A protein surface that mixes carboxylates with nonpolar side chains poses a chemical problem: a binder has to cover the greasy parts without leaving the charges stripped of water and unpaired. The site considered here is such a surface, made of helices and loops that carry aspartates alongside methionines and other hydrophobic residues. It belongs to a protein from Gammaproteobacteria annotated as containing a microcin J25-processing protein McjB C-terminal domain, and the sequence may represent only one domain.

Target sequence: MINEEWFSELETVLFVLEGCQVDCDGMTYLVSHLLKQANVEHCCMFGYVTEKSSGDVVTPHCWITLPGDYIVDLRLRMWLGDFDHIPHGVFKSSCTPDIVYEGKGLRDSNLDVDTLDMMSDGRLSHVKVPSLFY

The binder is a 118-residue nanobody (VHH), numbered sequentially along its chain rather than by an antibody scheme.

Starting sequence: QVQLQESGGGLVQPGGSLRLSCAASGSIFSIGLMGWYRQVPGKERELVATISRSGYTKFADSARGRFTISRGNAKNTVYLQMNNLKPEDTAVYYCWSLEFGGGIRQTWGQGTQVTVSS

Co-folded model of the target and the binder:
Amino acid sequence: MINEEWFSELETVLFVLEGCQVDCDGMTYLVSHLLKQANVEHCCMFGYVTEKSSGDVVTPHCWITLPGDYIVDLRLRMWLGDFDHIPHGVFKSSCTPDIVYEGKGLRDSNLDVDTLDMMSDGRLSHVKVPSLFY
Amino acid sequence: QVQLQESGGGLVQPGGSLRLSCAASGSIFSIGLMGWYRQVPGKERELVATISRSGYTKFADSARGRFTISRGNAKNTVYLQMNNLKPEDTAVYYCWSLEFGGGIRQTWGQGTQVTVSS
Repeated sequence: MINEEWFSELETVLFVLEGCQVDCDGMTYLVSHLLKQANVEHCCMFGYVTEKSSGDVVTPHCWITLPGDYIVDLRLRMWLGDFDHIPHGVFKSSCTPDIVYEGKGLRDSNLDVDTLDMMSDGRLSHVKVPSLFY
Repeated sequence: QVQLQESGGGLVQPGGSLRLSCAASGSIFSIGLMGWYRQVPGKERELVATISRSGYTKFADSARGRFTISRGNAKNTVYLQMNNLKPEDTAVYYCWSLEFGGGIRQTWGQGTQVTVSS
């Protein structure tokens, strides 16, 4: 069972990657690599995001889904603005009903660990996903 | 969409030096990484060195201390300075680039021969 504390801890460690010069797809592959290292079930997604209140659509967009209806997205505010009502980090999709994610799963990127480290300017080695188990 | 053109290969004696250049052209705005791989006939391509847009570098163990990599982002050109060359450095050297933003895409150059022999 994954609790809310684990998702908060995950968000904290993933913020180490915020400064990377990657767009949503690069960020998705960096985070996916870290989750795979920790044996955390997830899906990389490709599609679009709609803000219902404004009608604004961000496309194309990439993100991660986690168990429990959680989403990882560190790049949506780049397009919709840096506002509190635009989600950022690790969040439960039911807590942001105005923001609708629609997409399909991506296949693995085949990027090796050295390439991923280069994409993060060496930040990748400083991130440890919290353990799901004792 | 991205094209890579290598230059600077050739024949050199052991202990000599060569400088390889690679110029990127075409739709180059999303190139984040550039670098060099090399291939000996009958073997797989292997990493030699890479460099990010910000100047962060990584080298294969065999190249560390002997090779340096630099990047002219305004020209989208990458250089590999190879010093103290050894016969085992003989290979075809390929320029490589990685785009990201709207999809991950690799591009390879045609290759330039480096031969180290007396």

All structures and effects on binding described here are computed, and none is measured. Each variant is made from the incumbent, the leading design at that point, and is compared with it. Changes always refer to binder residues. The starting design, which has no reliably modelled position on the target, is the first incumbent.

With G32Y, in CDR1, predicted affinity increases. Where the glycine design has no well-defined binding mode, the tyrosine lies against target V22, G26 and M119 and forms hydrogen bonds with D25 and the backbone of D23. A ring tipped with a hydroxyl can cover nonpolar surface and satisfy polar groups at once, which probably helps it anchor the loop on this mixed patch. The variant becomes the incumbent.

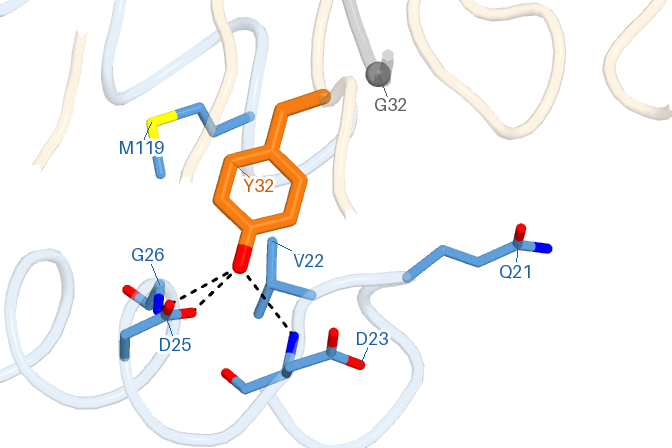
G32Y near target V22, D23, D25, G26 and M119, with the old side chain in gray, the new one in orange and target residues in blue. Dashes in these pictures mark polar contacts in a single prediction; only those that persist from model to model count as bonds in the text.

F29Y, also in CDR1, leaves predicted affinity essentially unchanged. Neither aromatic residue makes a persistent contact with the target, so the added hydroxyl has no evident partner there. A salt bridge appears between binder R53 and target D23 without a net benefit, and the incumbent is retained.

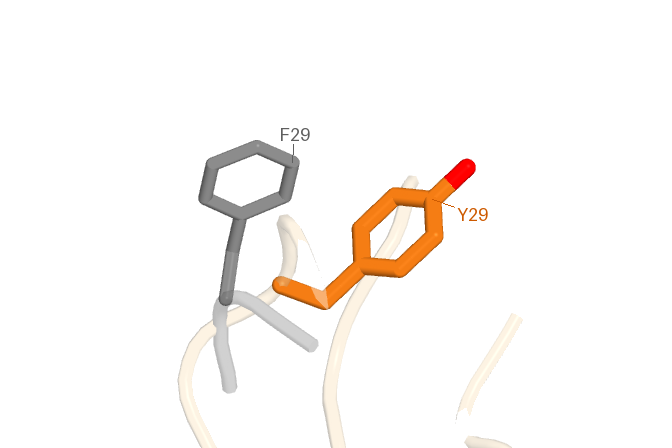
The binder's F29Y change, with no target residue near enough to be drawn.

Predicted affinity decreases with L33I in CDR1. Leucine rests against both target methionines, M118 and M119, whereas isoleucine reaches only M118. Moving the branch closer to the backbone appears to spoil the fit to this pair. Binder R53 also loses contact with target Q21, and a new salt bridge from binder K58 to target D117 does not make up the difference. L33 stays.

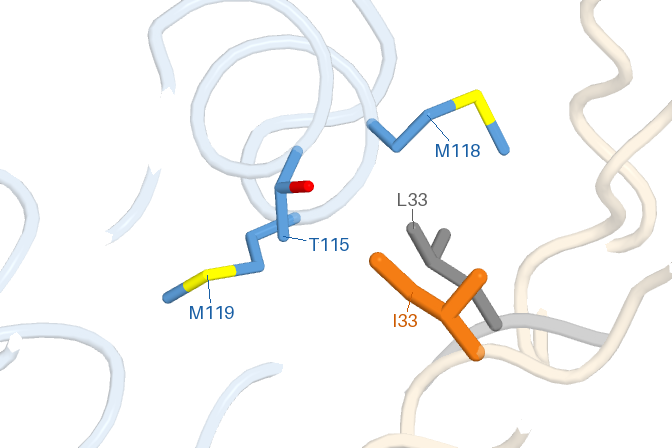
L33I beside target T115, M118 and M119.

When Y32T in CDR1 is combined with Y56R in CDR2, predicted affinity decreases sharply, and the complex can no longer be modelled reliably. In the incumbent, Y32 supplies its ring contacts and hydrogen bonds around target D23 and D25, while Y56 lies over target M118, D121 and G122. Threonine is probably too short to replace the former, and arginine offers a flexible charged chain in place of the latter's ring. The loss cannot be divided between the changes, and neither is kept.

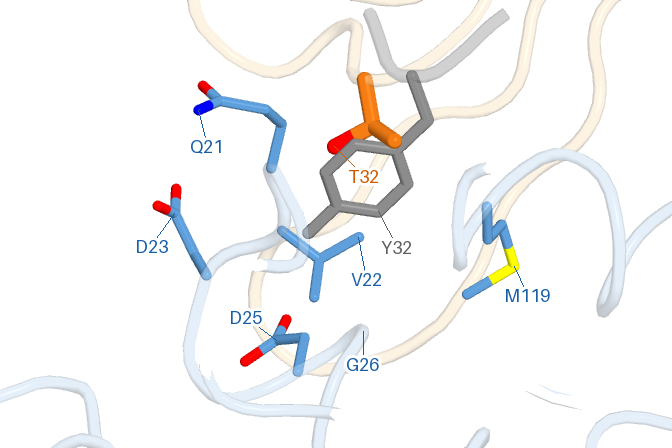
Y32T with target Q21, V22, D23, D25, G26 and M119.

The pair S52R in CDR2 and F100L in CDR3 also decreases predicted affinity steeply and leaves the binding mode uncertain. The incumbent's S52 forms a hydrogen bond with target D121, and its F100 rests against target D25. Arginine could in principle pair with an aspartate, but it may be too long for a place that serine fills, and leucine lacks the flat face of phenylalanine. Either change could be responsible, and both are discarded.

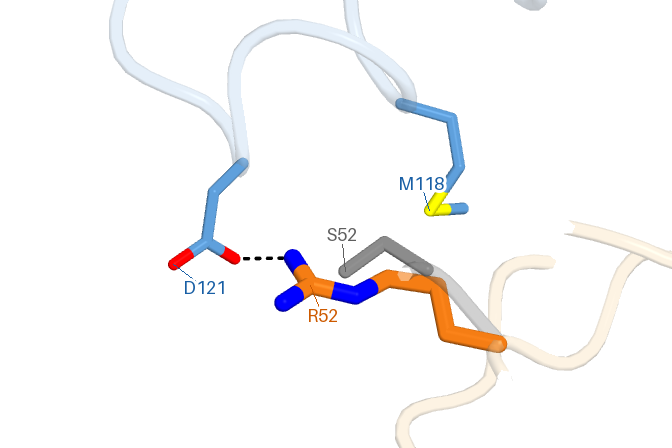
S52R next to target M118 and D121.

For L98I in CDR3, predicted affinity holds about level. Leucine contacts target T115 and M119, while isoleucine only grazes L111 and T115. The lighter contact carries no clear cost, suggesting that this position is less demanding about shape than position 33, where the same exchange is penalized. The incumbent keeps L98.

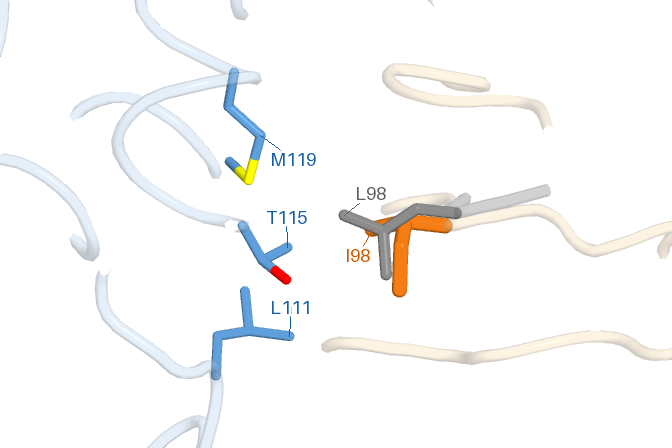
L98I among target L111, T115 and M119.

L33F in CDR1 produces a large decrease in predicted affinity. The leucine's contacts with target M118 and M119 give way to a model with no dependable placement of the binder. Phenylalanine is hydrophobic too, so the likely difficulty is a rigid ring too bulky for the space beside the methionines. The change is dropped.

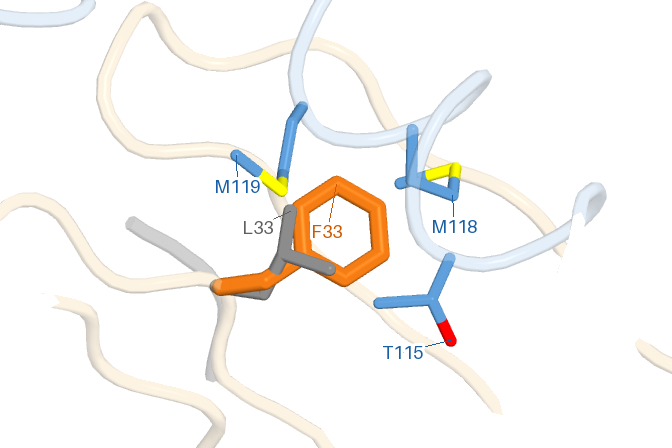
L33F with target T115, M118 and M119, the variant superimposed on the earlier design's pose.

Predicted affinity decreases greatly with K58Y in CDR2, and again no convincing complex emerges. The lysine forms a salt bridge with target D114 and also lies against M118, a combination suited to a hydrocarbon chain ending in a positive charge. Tyrosine might cover the methionine but cannot supply the charge, which plausibly contributes to the loss. K58 is retained.

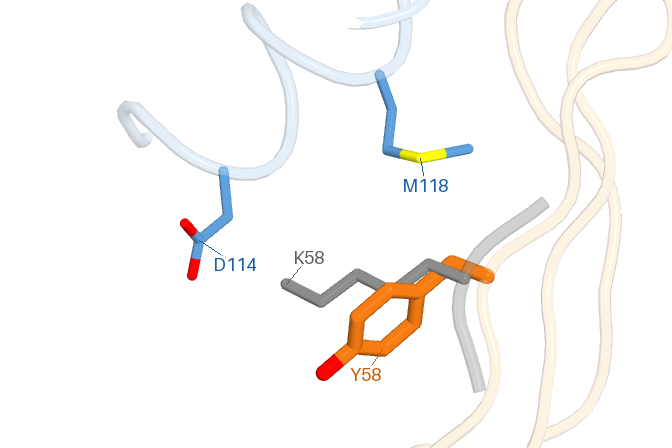
K58Y with target D114 and M118, the variant overlaid on the earlier design's pose.

With S54G in CDR2, predicted affinity increases substantially. Serine forms a hydrogen bond with target D121, and glycine bonds to the same residue through its backbone. Elsewhere, binder S52 gains contact with target M118, R53 forms a salt bridge with target D23, and I104 gains target S109 while losing M119. Glycine permits backbone angles that are unfavorable for other residues, so it may let the loop settle more closely onto the site. This variant, carrying G32Y and S54G, is the new incumbent.

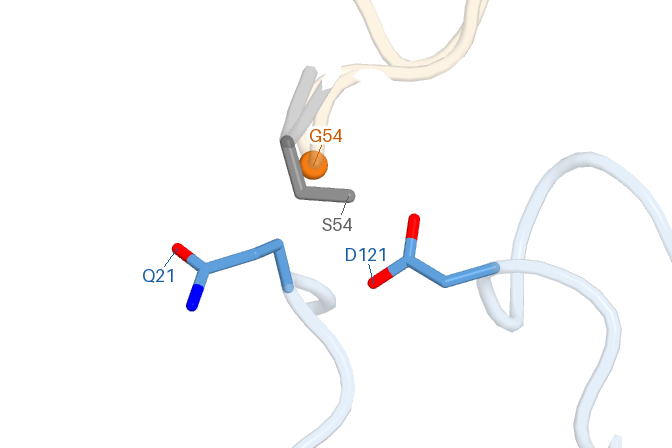
S54G near target Q21 and D121.

I28T in CDR1 decreases predicted affinity. Neither isoleucine nor threonine engages the target consistently, although the variant loses the backbone hydrogen bond from binder G54 to target D121. An indirect effect on loop shape is possible, but the contacts do not establish a cause. I28 remains.

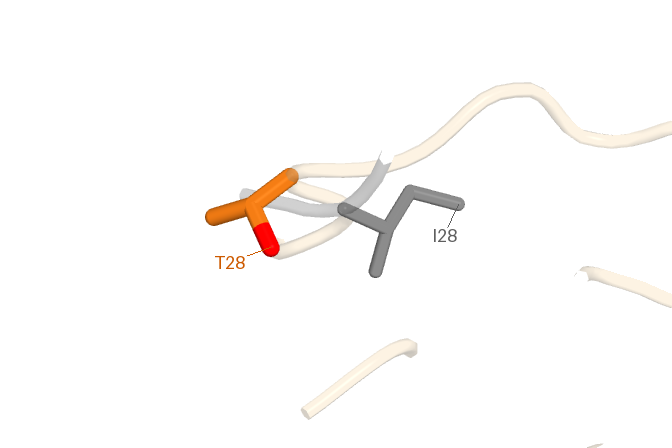
I28T, with no target residue within drawing range.

A large decrease in predicted affinity follows Y56D in CDR2, and the binder no longer docks in a trustworthy way. The change removes the ring that covers target M118, D121 and G122 and would put a carboxylate near D121. Lost surface and charge repulsion are both plausible causes. The incumbent stands.

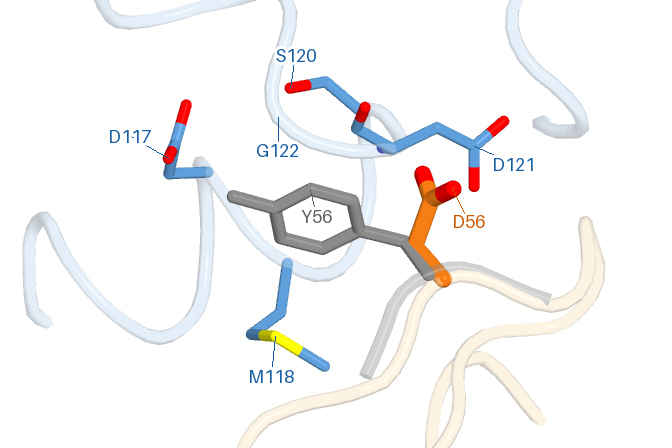
Y56D near target D117, M118, D121 and G122, the variant superimposed on the earlier design's pose.

Predicted affinity is about the same with F100M in CDR3. In the present incumbent, phenylalanine contacts target D25, Y29, L111 and M119, and methionine preserves all but L111. Binder L98 also loses touch with target M119. A long, flexible nonpolar chain evidently can substitute for the ring, but it offers no clear advantage, so F100 is kept.

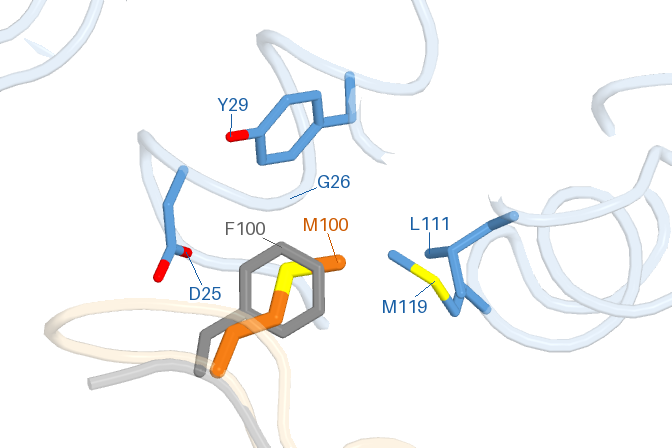
F100M among target D25, G26, Y29, L111 and M119.

With L33P in CDR1, predicted affinity decreases markedly. Proline still contacts target M118 and M119, as leucine does, and binder K58 gains a salt bridge with target D117, so the contacts do not account for the result. Proline restricts the backbone and removes an amide hydrogen, which may disturb the structure at the base of the loop. The change is not adopted.

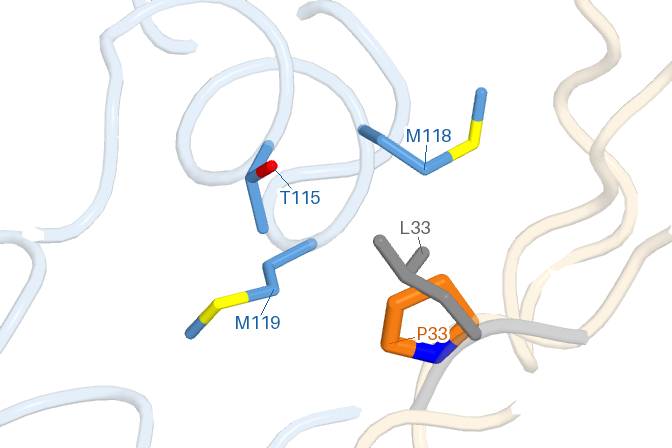
L33P beside target T115, M118 and M119.

Together, S52Q in CDR2 and F100W in CDR3 decrease predicted affinity severely and yield no credible binding geometry. Both enlarge residues that already meet the target: S52 touches M118 and forms a hydrogen bond with D121, and F100 sits among D25, Y29, L111 and M119. Crowding at either position is a reasonable explanation, but the pair does not reveal which matters. Neither change is carried forward.

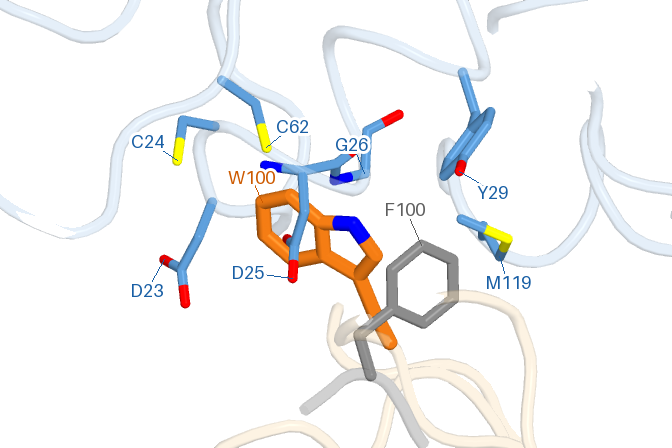
F100W near target D23, D25, G26, Y29 and M119, the variant overlaid on the earlier design's pose.

Predicted affinity decreases by a wide margin with R53F in CDR2. Arginine lies along target Q21, donates a hydrogen bond to its backbone and forms a salt bridge with D23. Phenylalanine keeps only the nonpolar contact with Q21, and binder F100 loses contact with target Y29. The position appears to need the polar head of arginine as well as its bulk, and R53 stays.

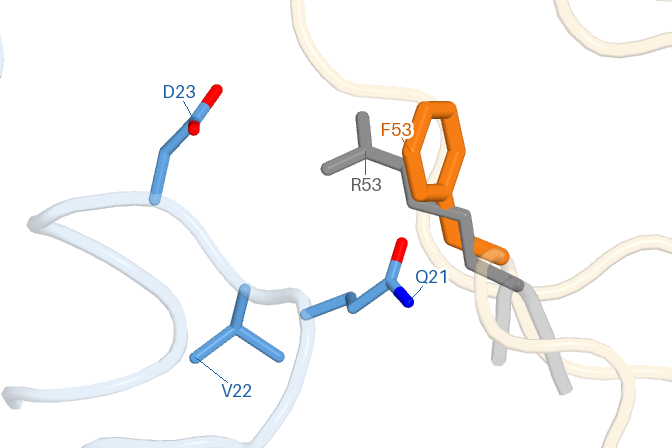
R53F with target Q21, V22 and D23.

I104M in CDR3 likewise brings a large decrease in predicted affinity. Isoleucine touches target Y29, S109 and L111, but methionine retains only L111. Binder L98 loses target M119, and a new hydrogen bond from binder Y32 to the backbone of target G26 does not compensate. The longer, more mobile chain may fit this patch less well than a compact one. The incumbent is unchanged.

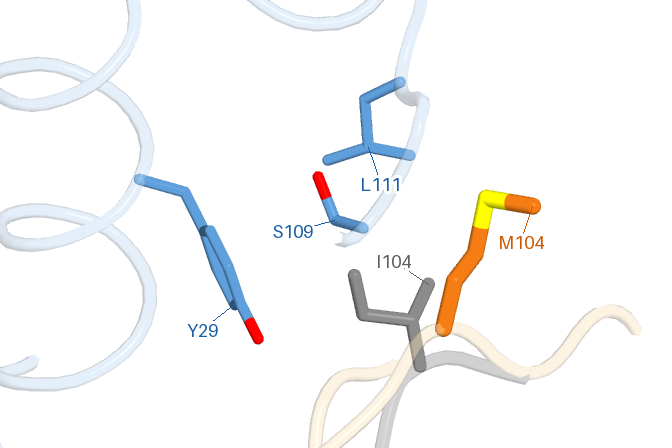
I104M near target Y29, S109 and L111.

For Y56G in CDR2, predicted affinity decreases strongly. The tyrosine's coverage of target M118, D121 and G122 shrinks to a marginal contact with D121. Binder T50 now reaches target M118, but S52 loses it, G54 loses its hydrogen bond to target D121, and K58 loses its salt bridge with target D114. Since glycine adds no charge, removal of the ring seems sufficient to unsettle CDR2. Y56 is retained.

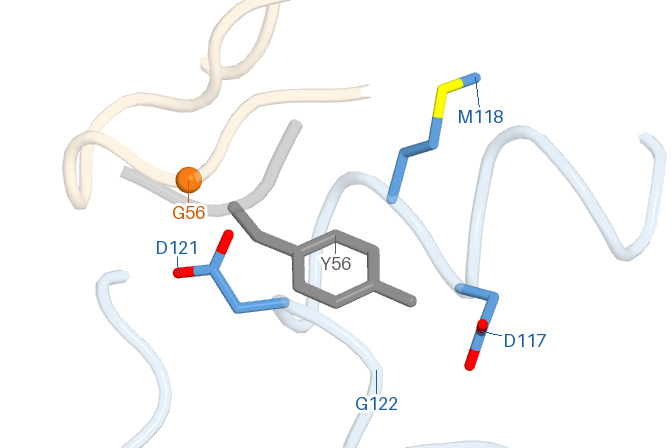
Y56G with target D117, M118, D121 and G122.

Combining S30G in CDR1 with I104P in CDR3 increases predicted affinity. Glycine gives up the serine's hydrogen bond to target D23 and makes no lasting contact, while proline preserves the isoleucine's contacts with target Y29, S109 and L111. The backbone hydrogen bond from binder G54 to target D121 also disappears, so the contacts do not explain the gain. Proline may stiffen CDR3 in a useful shape, or glycine may relax CDR1, but neither is tested alone. Both changes enter the incumbent.

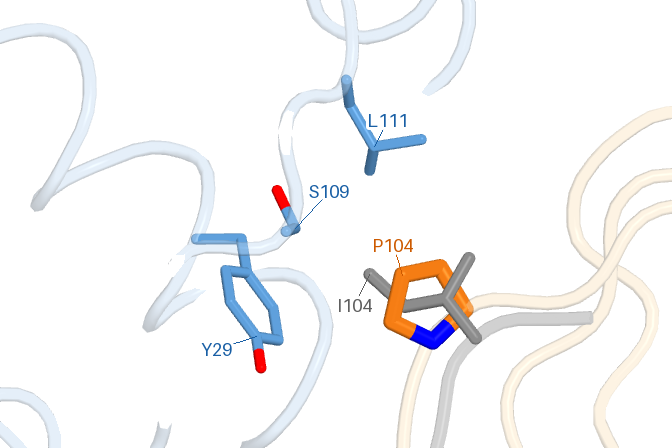
I104P near target Y29, S109 and L111.

This last incumbent is the best design overall. It carries S30G, G32Y, S54G and I104P, its predicted affinity is far higher than that of the starting design, and its interface is modelled with confidence.

Final sequence: QVQLQESGGGLVQPGGSLRLSCAASGSIFGIYLMGWYRQVPGKERELVATISRGGYTKFADSARGRFTISRGNAKNTVYLQMNNLKPEDTAVYYCWSLEFGGGPRQTWGQGTQVTVSS

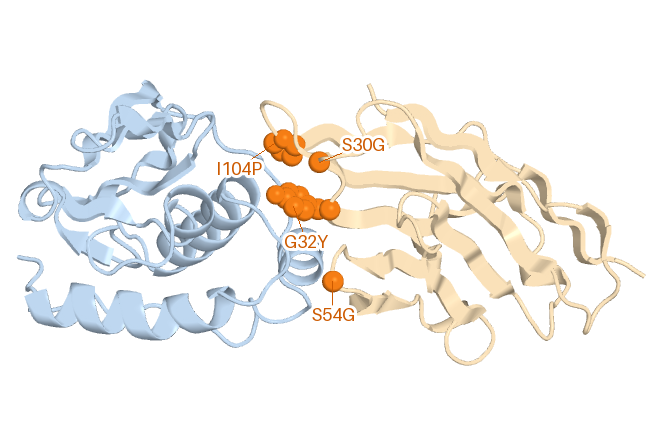
The whole final complex, with the target in pale blue, the binder in pale orange and side chains that differ from the start as orange spheres.

The predictions favor a binder that covers the target's M118 and M119 with well-fitted side chains and meets the surrounding aspartates with polar partners. In CDR1, this means tyrosine at 32, contacting target V22, G26 and M119 while hydrogen bonding to D23 and D25, and leucine at 33 across the methionines. In CDR2, the preferred arrangement has the tyrosine ring at 56 over target M118, D121 and G122, with positive charges at 53 and 58 facing target D23 and D114. Serine at 52 supplies a hydrogen bond to target D121, and glycine is favored over serine at 54, probably for its backbone freedom.

CDR3 provides nonpolar coverage and allows some latitude, with leucine or isoleucine at 98 and phenylalanine or methionine at 100. Position 104 appears to suit a compact side chain against target Y29, S109 and L111, either isoleucine or, in company with glycine at 30, proline.

The predictions disfavor isoleucine, phenylalanine or proline at 33, aromatic replacements for R53 and K58, aspartate or glycine at 56, methionine at 104, and threonine at 28 despite its lack of direct contact. Larger residues at 52 also warrant caution, although they are tested only alongside changes at 100. Because hydrogen bonds and salt bridges are sometimes gained as predicted affinity decreases, and lost as it increases, the models favor preserving the fit of the whole interface over adding any single interaction.